# Mutating an antibody Fv against a Bacteroidota signal transducing protein

The target is a signal transducing protein from Bacteroidota, or possibly one domain of it.

Target sequence: MIEVFITNVKSEYLSKEILKFLKSEYPQLKINFDLEDFNKPYPCGHSILRIEGELIDTTSIEQQLKNIGIECKILEEKKCI

Starting Fv, with each chain numbered sequentially: VH: QVQLQESGPGLVKPSETLSLTCTVSGFSSGFRSDHWVRQAPGKGLEWLGVIYATGASHYNTPFTSRLTISVDTSKNQFSLKLSSVTAADTAVYYCARLDENGLSHWGQGTLVTVSS VL: EIVLTQSPDFQSVTPKEKVTITCRASQSVSGFLHWYQQKPDQSPKLLIKHATTLFSGIPSRFSGSGSGTDFTLTINSLEAEDAATYYCQQSDELPYTFGQGTKLEIK

A model of the two together, with the target as the first chain:
């Protein structure tokens, strides 16, 4: 399975720390962070969090990131003009 | 203005459990993680582990069997327990908070002596 | 784990001199290398974050350079208050590691 989230993370340093957190919490998942397109406010300007694995609990991941102060949601098409 | 303060017994007997609490005051927004670092007398800094607000943790390899780090968000506290201590565990213990700048907030440190 | 090796271990220096401390990592840490100052009986204090960025409130005589495996902390005009032990620390991967420290004394 592959799940893609958008996040409000803007710094490479912070993305690295969040990856360490997620790998500690979900050691079985393959997790990547891309820092793209910050010309607009979140959610239209966002970074991409890509998660791959056999079982991905998207609600748990969203809640865990919220609990450490990160805004995120599942990537949806055509929400920004 | 985040402030951290270590507390706990300064003397622990060999083979017993060293137990410390870090109390955090002040407001933090955004990403954060909480860390324990120690320093044996006259020696360098040694990273022990990290805990996140979710309760997830990661320990330095030599301590995986003896170390437990916990968090109590209702009290704004996180704690360290190190079991089966020896004289080699005598050190100043620091709690620290990582934010977007790194480990930018440190407690004043507390000396724990392991002795009979 | 990533080993950080500092050089020198100890240096006695005259005020106003330029001081250079190096940190070498056993593998690339990109720019995720930080410098701390620790005065006797005090907790560590962040000086330089992300290899080159001065932390808030730190005097401009301090600077950091490097990336990958080789990093340098520079004090351009040493002051008496800079007598301390200096540590590098990597945050590229867990476990975090510190260098063994560099102690600066004032002549």
């Amino acid at each position: 399975m592959i799940e893609v989230f958008i996040t409000n993370v803007k710094s490479e340093y912070l993305s690295k720390e969040i990856l360490k957190f997620l790998k500690s919490e979900y050691p079985q998942l393959k997790i990547n962070f891309d820092l793209e397109d910050f010309n607009k406010p979140y959610p239209c300007g966002h970074s991409i969090l890509r998660i791959e694995g056999e079982l991905i609990d998207t609600t748990s991941i969203e809640q865990q990131l919220k609990n450490i102060g990160i805004e995120c949601k599942i990537l949806e098409e055509k929400k920004c003009i | 203005q985040v402030q951290l303060q270590e507390s706990g017994p300064g003397l622990v007997k060999p083979s017993e459990t060293l137990s410390l609490t870090c109390t955090v005051s002040g407001f933090s927004s955004g990403f954060r993680s909480d860390h324990w670092v120690r320093q044996a007398p006259g020696k360098g800094l040694e990273w022990l582990g990290v805990i996140y607000a979710t309760g997830a943790s990661h320990y330095n390899t030599p301590f995986t069997s003896r170390l437990t780090i916990s968090v109590d968000t209702s009290k704004n506290q996180f704690s360290l327990k190190l079991s089966s201590v020896t004289a080699a565990d005598t050190a100043v213990y620091y709690c620290a908070r990582l934010d977007e700048n790194g480990l930018s907030h440190w407690g004043q440190g507390t000396l724990v002596t392991v002795s009979s | 784990e990533i080993v950080l090796t500092q050089s020198p271990d100890f240096q006695s220096v005259t005020p106003k001199e330029k001081v250079t401390i190096t940190c070498r990592a056993s593998q690339s840490v990109s720019g995720f290398l930080h410098w701390y100052q620790q005065k006797p009986d005090q907790s560590p204090k962040l000086l330089i974050k992300h290899a080159t960025t001065l932390f808030s409130g730190i005097p401009s005589r301090f600077s950091g350079s490097g990336s990958g495996t080789d990093f340098t902390l520079t004090i351009n005009s040493l002051e008496a208050e800079d007598a301390a032990t200096y540590y590098c620390q990597q945050s590229d991967e867990l476990p975090y590691t510190f260098g063994q420290g560099t102690k600066l004394e004032i002549k």

The structures and binding effects described here are plausible, but all are computed rather than measured.

## Heavy Y52R/light L94N

It would seem that heavy Y52R/light L94N leaves predicted affinity for the target far lower. In the parent, which is the starting design, heavy Y52 in CDR-H2 rests against target F21, and light L94 in CDR-L3 lies against target K20. The variant cannot be placed reliably on the target, so its contacts are unknown. Both mutations replace nonpolar packing surface with charged or polar groups, a likely cost. Neither is kept.

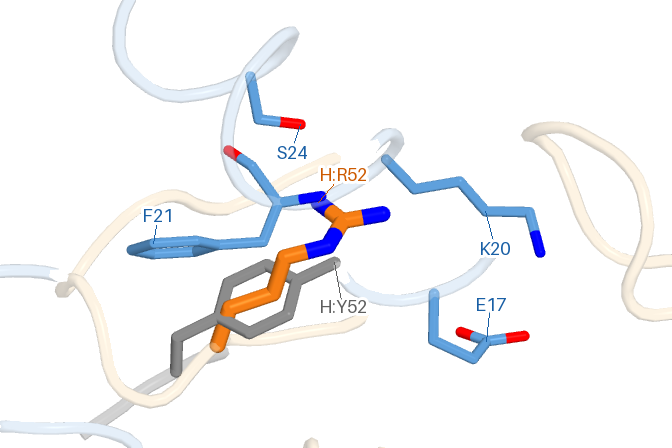
Heavy Y52R, overlaid on the parent's pose near target E17, K20, F21 and S24, with the old side chain gray, the new one orange and target residues blue. Each close-up shows one of several predicted models, with close polar atoms joined by dashes; the text goes by what most predictions agree on, which may be fewer bonds.

## Heavy Y52V/light H50L

For binding to the target, heavy Y52V/light H50L is predicted to be highly detrimental. Each mutation removes one side of a contact between rings: heavy Y52 with target F21, and light H50 in CDR-L2 with target Y13. No dependable complex emerges, but branched aliphatic side chains may be poor substitutes for these flat surfaces. The parent stays.

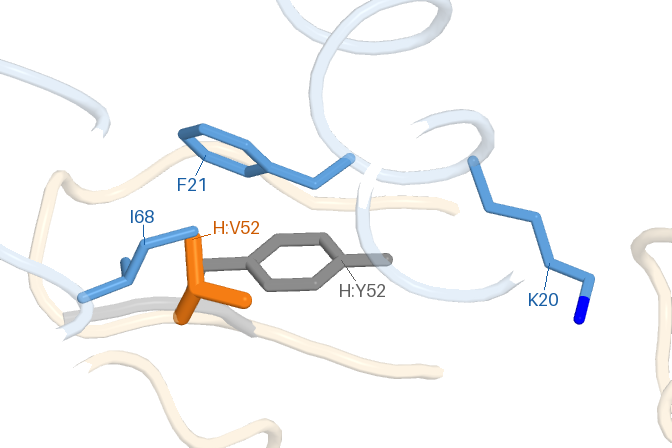
Heavy Y52V, overlaid on the parent's pose near target K20, F21 and I68.

## Heavy L98I/light D92E

Against the target, the heavy L98I/light D92E variant is expected to perform worse than the parent, and it is dropped. Heavy L98 in CDR-H3 packs against target E17, while light D92 in CDR-L3 holds target K16 through a salt bridge and a backbone hydrogen bond. The new contacts are uncertain. Since hydrophobicity and charge are conserved, the shifted branch or the longer acid may be responsible.

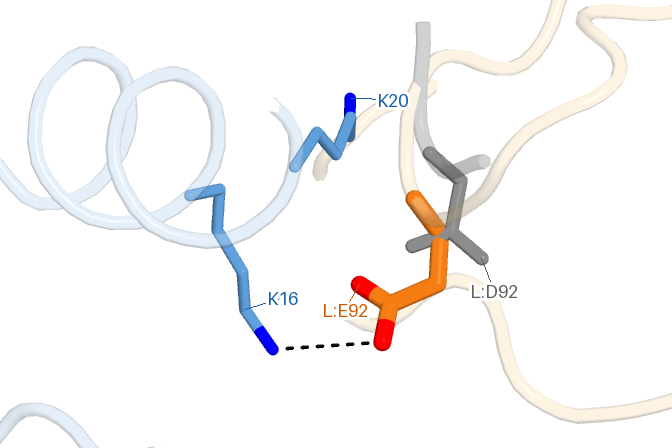
Light D92E with target K16 and K20.

## Heavy F31R/Y52K

The heavy F31R/Y52K variant is predicted to lose a great deal of affinity. In the parent, heavy F31 in CDR-H1 nestles among target L14, E17, I18 and I68, and heavy Y52 meets target F21. The variant has no trustworthy pose. Burying positive charges on this mostly hydrophobic surface would probably be costly, even with target E17 nearby. The parent is retained.

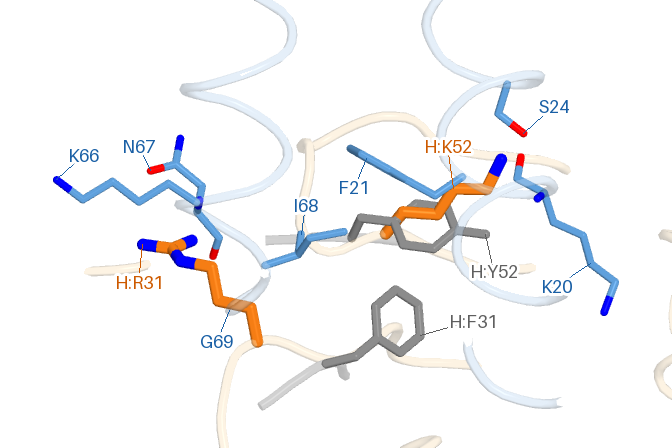
Heavy F31R/Y52K, overlaid on the parent's pose near target K20, F21, S24, K66, N67, I68 and G69.

## Heavy S104A/light L94T

In the modelled complex, the heavy S104A/light L94T variant is expected to bind about as favorably as the parent. Heavy position 104 in CDR-H3 makes no lasting target contact as serine or alanine. Light T94 only grazes target K20, against which leucine packs, but light Y96 gains a hydrogen bond to that lysine. The loss and gain may cancel. The parent remains unchanged.

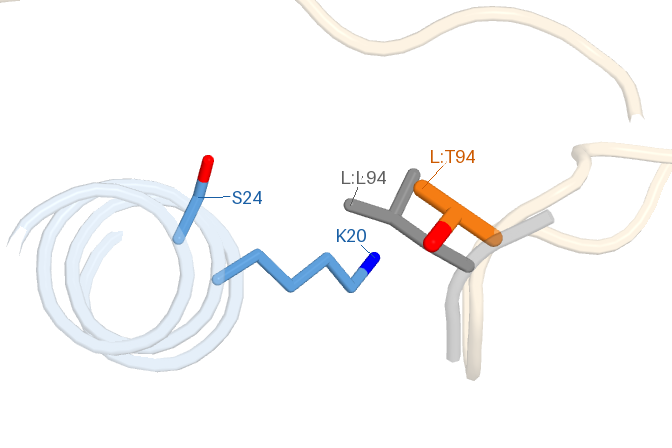
Light L94T with target K20 and S24.

## Heavy Y52Q/G102M

Heavy Y52Q/G102M appears to leave computed affinity much lower, and it is set aside. Glutamine lacks the ring that heavy Y52 presents to target F21. Methionine adds bulk in CDR-H3, where heavy G102 just brushes target Y13. Lost packing and crowding are both possible, but without a reliable model of the variant they cannot be told apart.

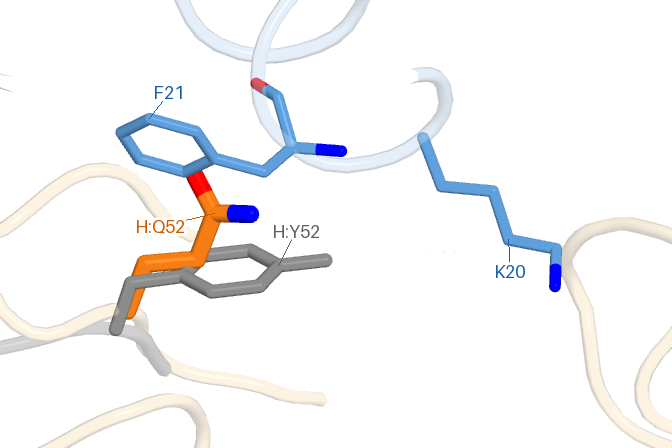
Heavy Y52Q, overlaid on the parent's pose near target K20 and F21.

## Heavy R32Y/light D92A

For modelled binding, heavy R32Y/light D92A is strongly detrimental. Heavy R32 in CDR-H1 has only marginal contact with target I68, whereas light D92 pairs its charge with target K16. The variant's placement is unresolved, but alanine cannot form that salt bridge. This is a likely contributor, although the new tyrosine may also matter. The parent stands.

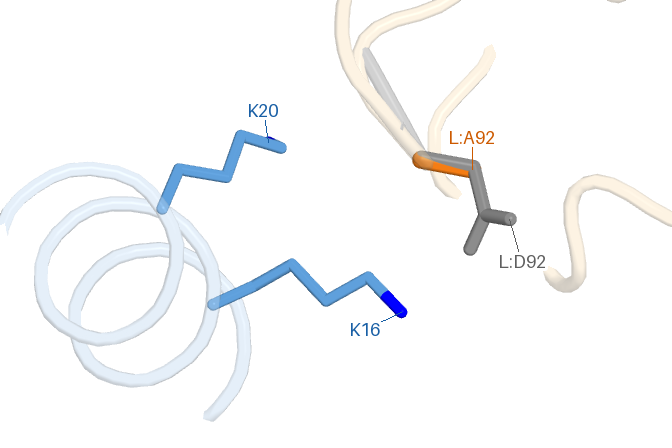
Light D92A, overlaid on the parent's pose near target K16 and K20.

## Heavy Y52R/S57L

Against the target, the heavy Y52R/S57L variant is predicted to perform far worse than the parent, and it is discarded. In CDR-H2, heavy S57 scarcely reaches target S24, while heavy Y52 sits against target F21. Neither replacement can be positioned with confidence. Heavy Y52R now fares badly with different partners, which suggests that arginine is a poor match for the target's aromatic ring.

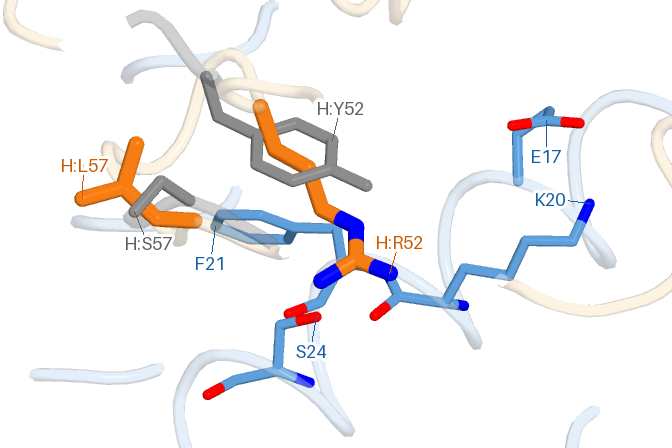
Heavy Y52R/S57L, overlaid on the parent's pose near target E17, K20, F21 and S24.

## Heavy Y52M/L98P

The heavy Y52M/L98P variant is expected to lose affinity sharply. The mutations affect the parent's packing on target F21 and E17, respectively, and no clear binding mode results. Methionine is hydrophobic but may be too flexible to replace a ring, and proline may distort the CDR-H3 backbone. Neither is carried forward.

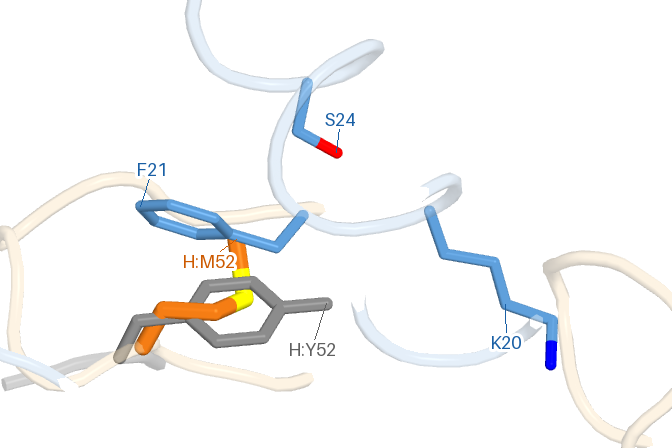
Heavy Y52M, overlaid on the parent's pose near target K20, F21 and S24.

## Heavy L98V/light S91G

In complex with the target, the heavy L98V/light S91G variant is predicted to bind less favorably than the parent. Where heavy L98 packs against target E17, the shorter valine only skims target Y13 and E17. Light H34 also loses its packing on target Y13. Light position 91 in CDR-L3 keeps its backbone hydrogen bond to target K20, which needs no side chain. Looser packing is thus a plausible cause, though either mutation could contribute. The parent is kept.

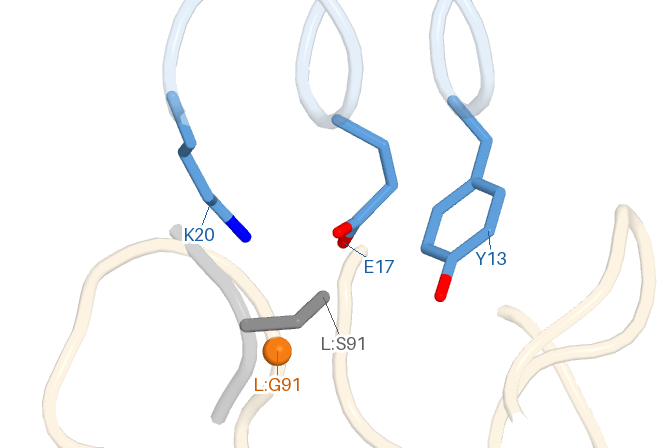
Light S91G with target Y13, E17 and K20.

## Heavy A56S/H58N

It would seem that heavy A56S/H58N leaves predicted affinity higher. Heavy A56 in CDR-H2 simply packs against target E25, whereas serine keeps that contact and adds a hydrogen bond. Heavy H58 has no persistent contact, and asparagine lightly touches target K20 and S24. A small hydroxyl donor suits a carboxylate and may explain the gain, but it is not tested alone. This variant becomes the parent.

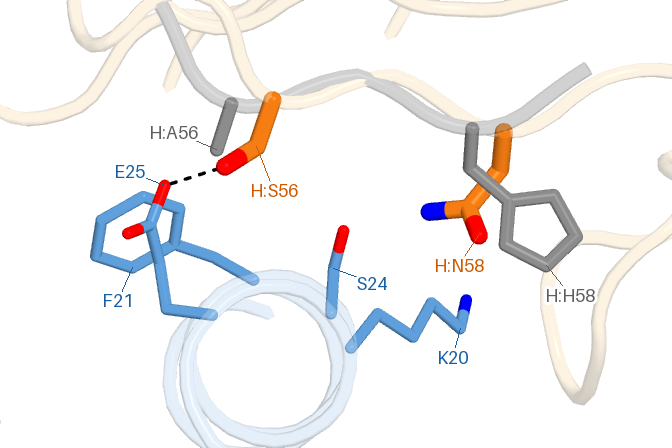
Heavy A56S/H58N with target K20, F21, S24 and E25.

## Heavy Y52V/light F32H

For binding to the target, heavy Y52V/light F32H is computed to be severely detrimental relative to the new parent. Light F32 in CDR-L1 spreads across target E12, Y13 and K16, and histidine offers a smaller, more polar ring. Valine again removes the ring facing target F21. Both could weaken packing, though the variant's pose is too uncertain to confirm this. Neither is adopted.

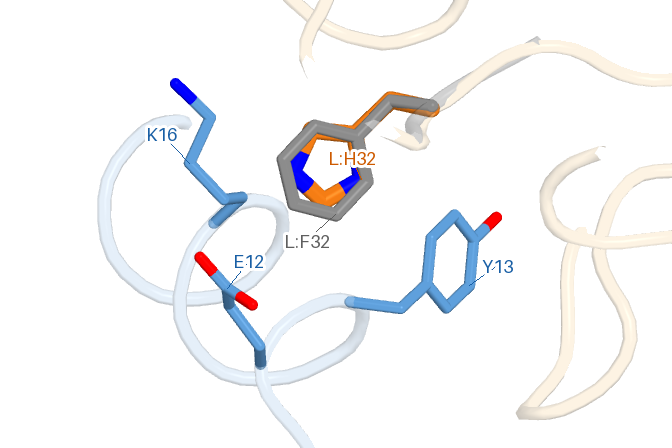
Light F32H, overlaid on the parent's pose near target E12, Y13 and K16.

## Heavy G30A/Y52F

Against the target, the heavy G30A/Y52F variant performs far worse than the parent in the predictions. Heavy G30 in CDR-H1 makes glancing contact with target I68 and G69, and phenylalanine preserves the ring that meets target F21. The parent's contacts do not explain so large a loss, and the variant's are undetermined. The tyrosine hydroxyl may matter, or the loop may need glycine's flexibility. The parent stays.

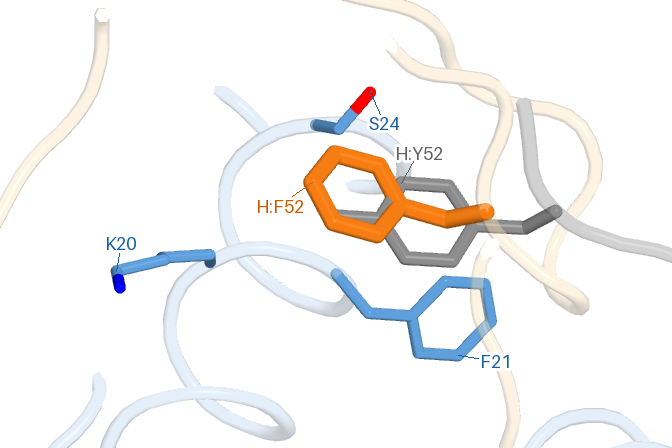
Heavy Y52F, overlaid on the parent's pose near target K20, F21 and S24.

## Heavy A53Y/light T53E

The heavy A53Y/light T53E variant is predicted to gain affinity. Heavy A53 in CDR-H2 has no stable contact, but tyrosine packs against target F21, N67 and I68 and hydrogen bonds to target Q64 and N67. Its ring suits the hydrophobic surface, and its hydroxyl suits the neighboring amides. Light position 53 in CDR-L2 does not steadily engage the target before or after. The tyrosine is therefore the likelier cause, although a longer-range effect of the glutamate is not excluded. Both mutations are carried forward.

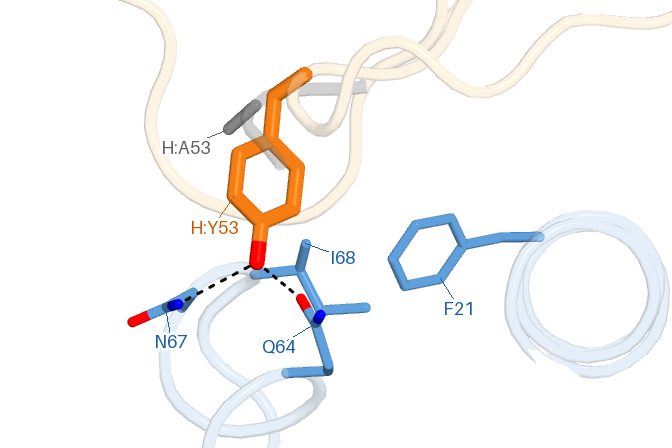
Heavy A53Y with target F21, Q64, N67 and I68.

## Heavy G102V/light Y96R

The heavy G102V/light Y96R variant is computed to bind much less favorably than the updated parent, and it is rejected. Light Y96 in CDR-L3 hydrogen bonds to target E17 and lies against target K20. The variant adopts no convincing pose. Arginine could pair with the glutamate but might be repelled by the lysine, and valine may crowd target Y13, which heavy G102 already brushes.

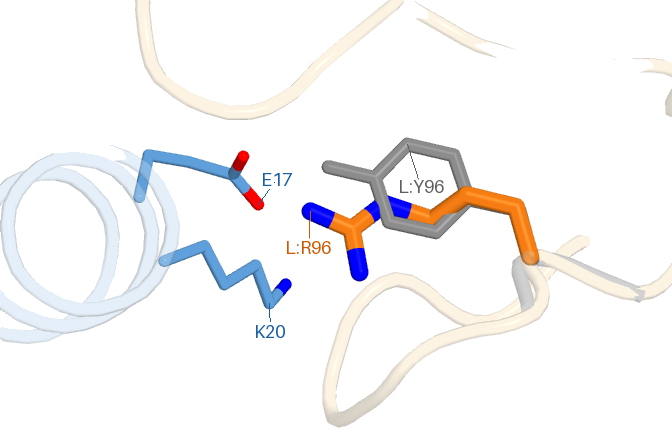
Light Y96R, overlaid on the parent's pose near target E17 and K20.

## What the target wants from a binder

The best design carries heavy A53Y/A56S/H58N and light T53E. It is predicted to bind far better than the start, and its interface is modelled with moderate confidence.

Final Fv: VH: QVQLQESGPGLVKPSETLSLTCTVSGFSSGFRSDHWVRQAPGKGLEWLGVIYYTGSSNYNTPFTSRLTISVDTSKNQFSLKLSSVTAADTAVYYCARLDENGLSHWGQGTLVTVSS VL: EIVLTQSPDFQSVTPKEKVTITCRASQSVSGFLHWYQQKPDQSPKLLIKHATELFSGIPSRFSGSGSGTDFTLTINSLEAEDAATYYCQQSDELPYTFGQGTKLEIK

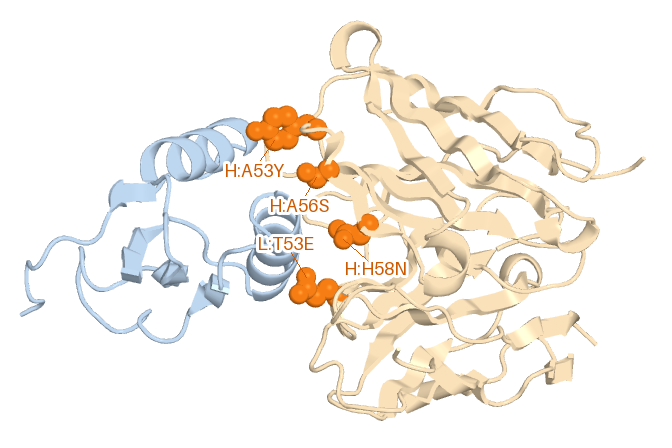
The final complex, with the target pale blue, the binder pale orange and side chains that differ from the start as orange spheres.

The predictions favor aromatic side chains against the hydrophobic surface of the target's helices. Heavy F31 covers target L14, I18, F21 and I68, heavy Y52 meets target F21 and S24, and heavy Y53 combines packing with hydrogen bonds to target Q64 and N67. Beside this patch, small hydroxyl residues, heavy T54 and S56, hydrogen bond to target E25.

On the light chain, the favored design surrounds target Y13 with the rings of light F32, H34 and H50. It offers the acidic light D92 to target K16, and light Y96 to target E17 and K20. Heavy L98 adds aliphatic packing on target E17. Light position 94 appears more tolerant, accepting threonine alongside heavy S104A.

The predictions disfavor replacing heavy Y52, even with phenylalanine, and placing positive charge on the hydrophobic patch. They also weigh against β-branched residues or proline at heavy 98, bulk at heavy 102, and changes to light D92 or Y96. Because every mutation comes with a partner, these preferences are inferences, best supported at heavy Y52, where the same result recurs with many different partners.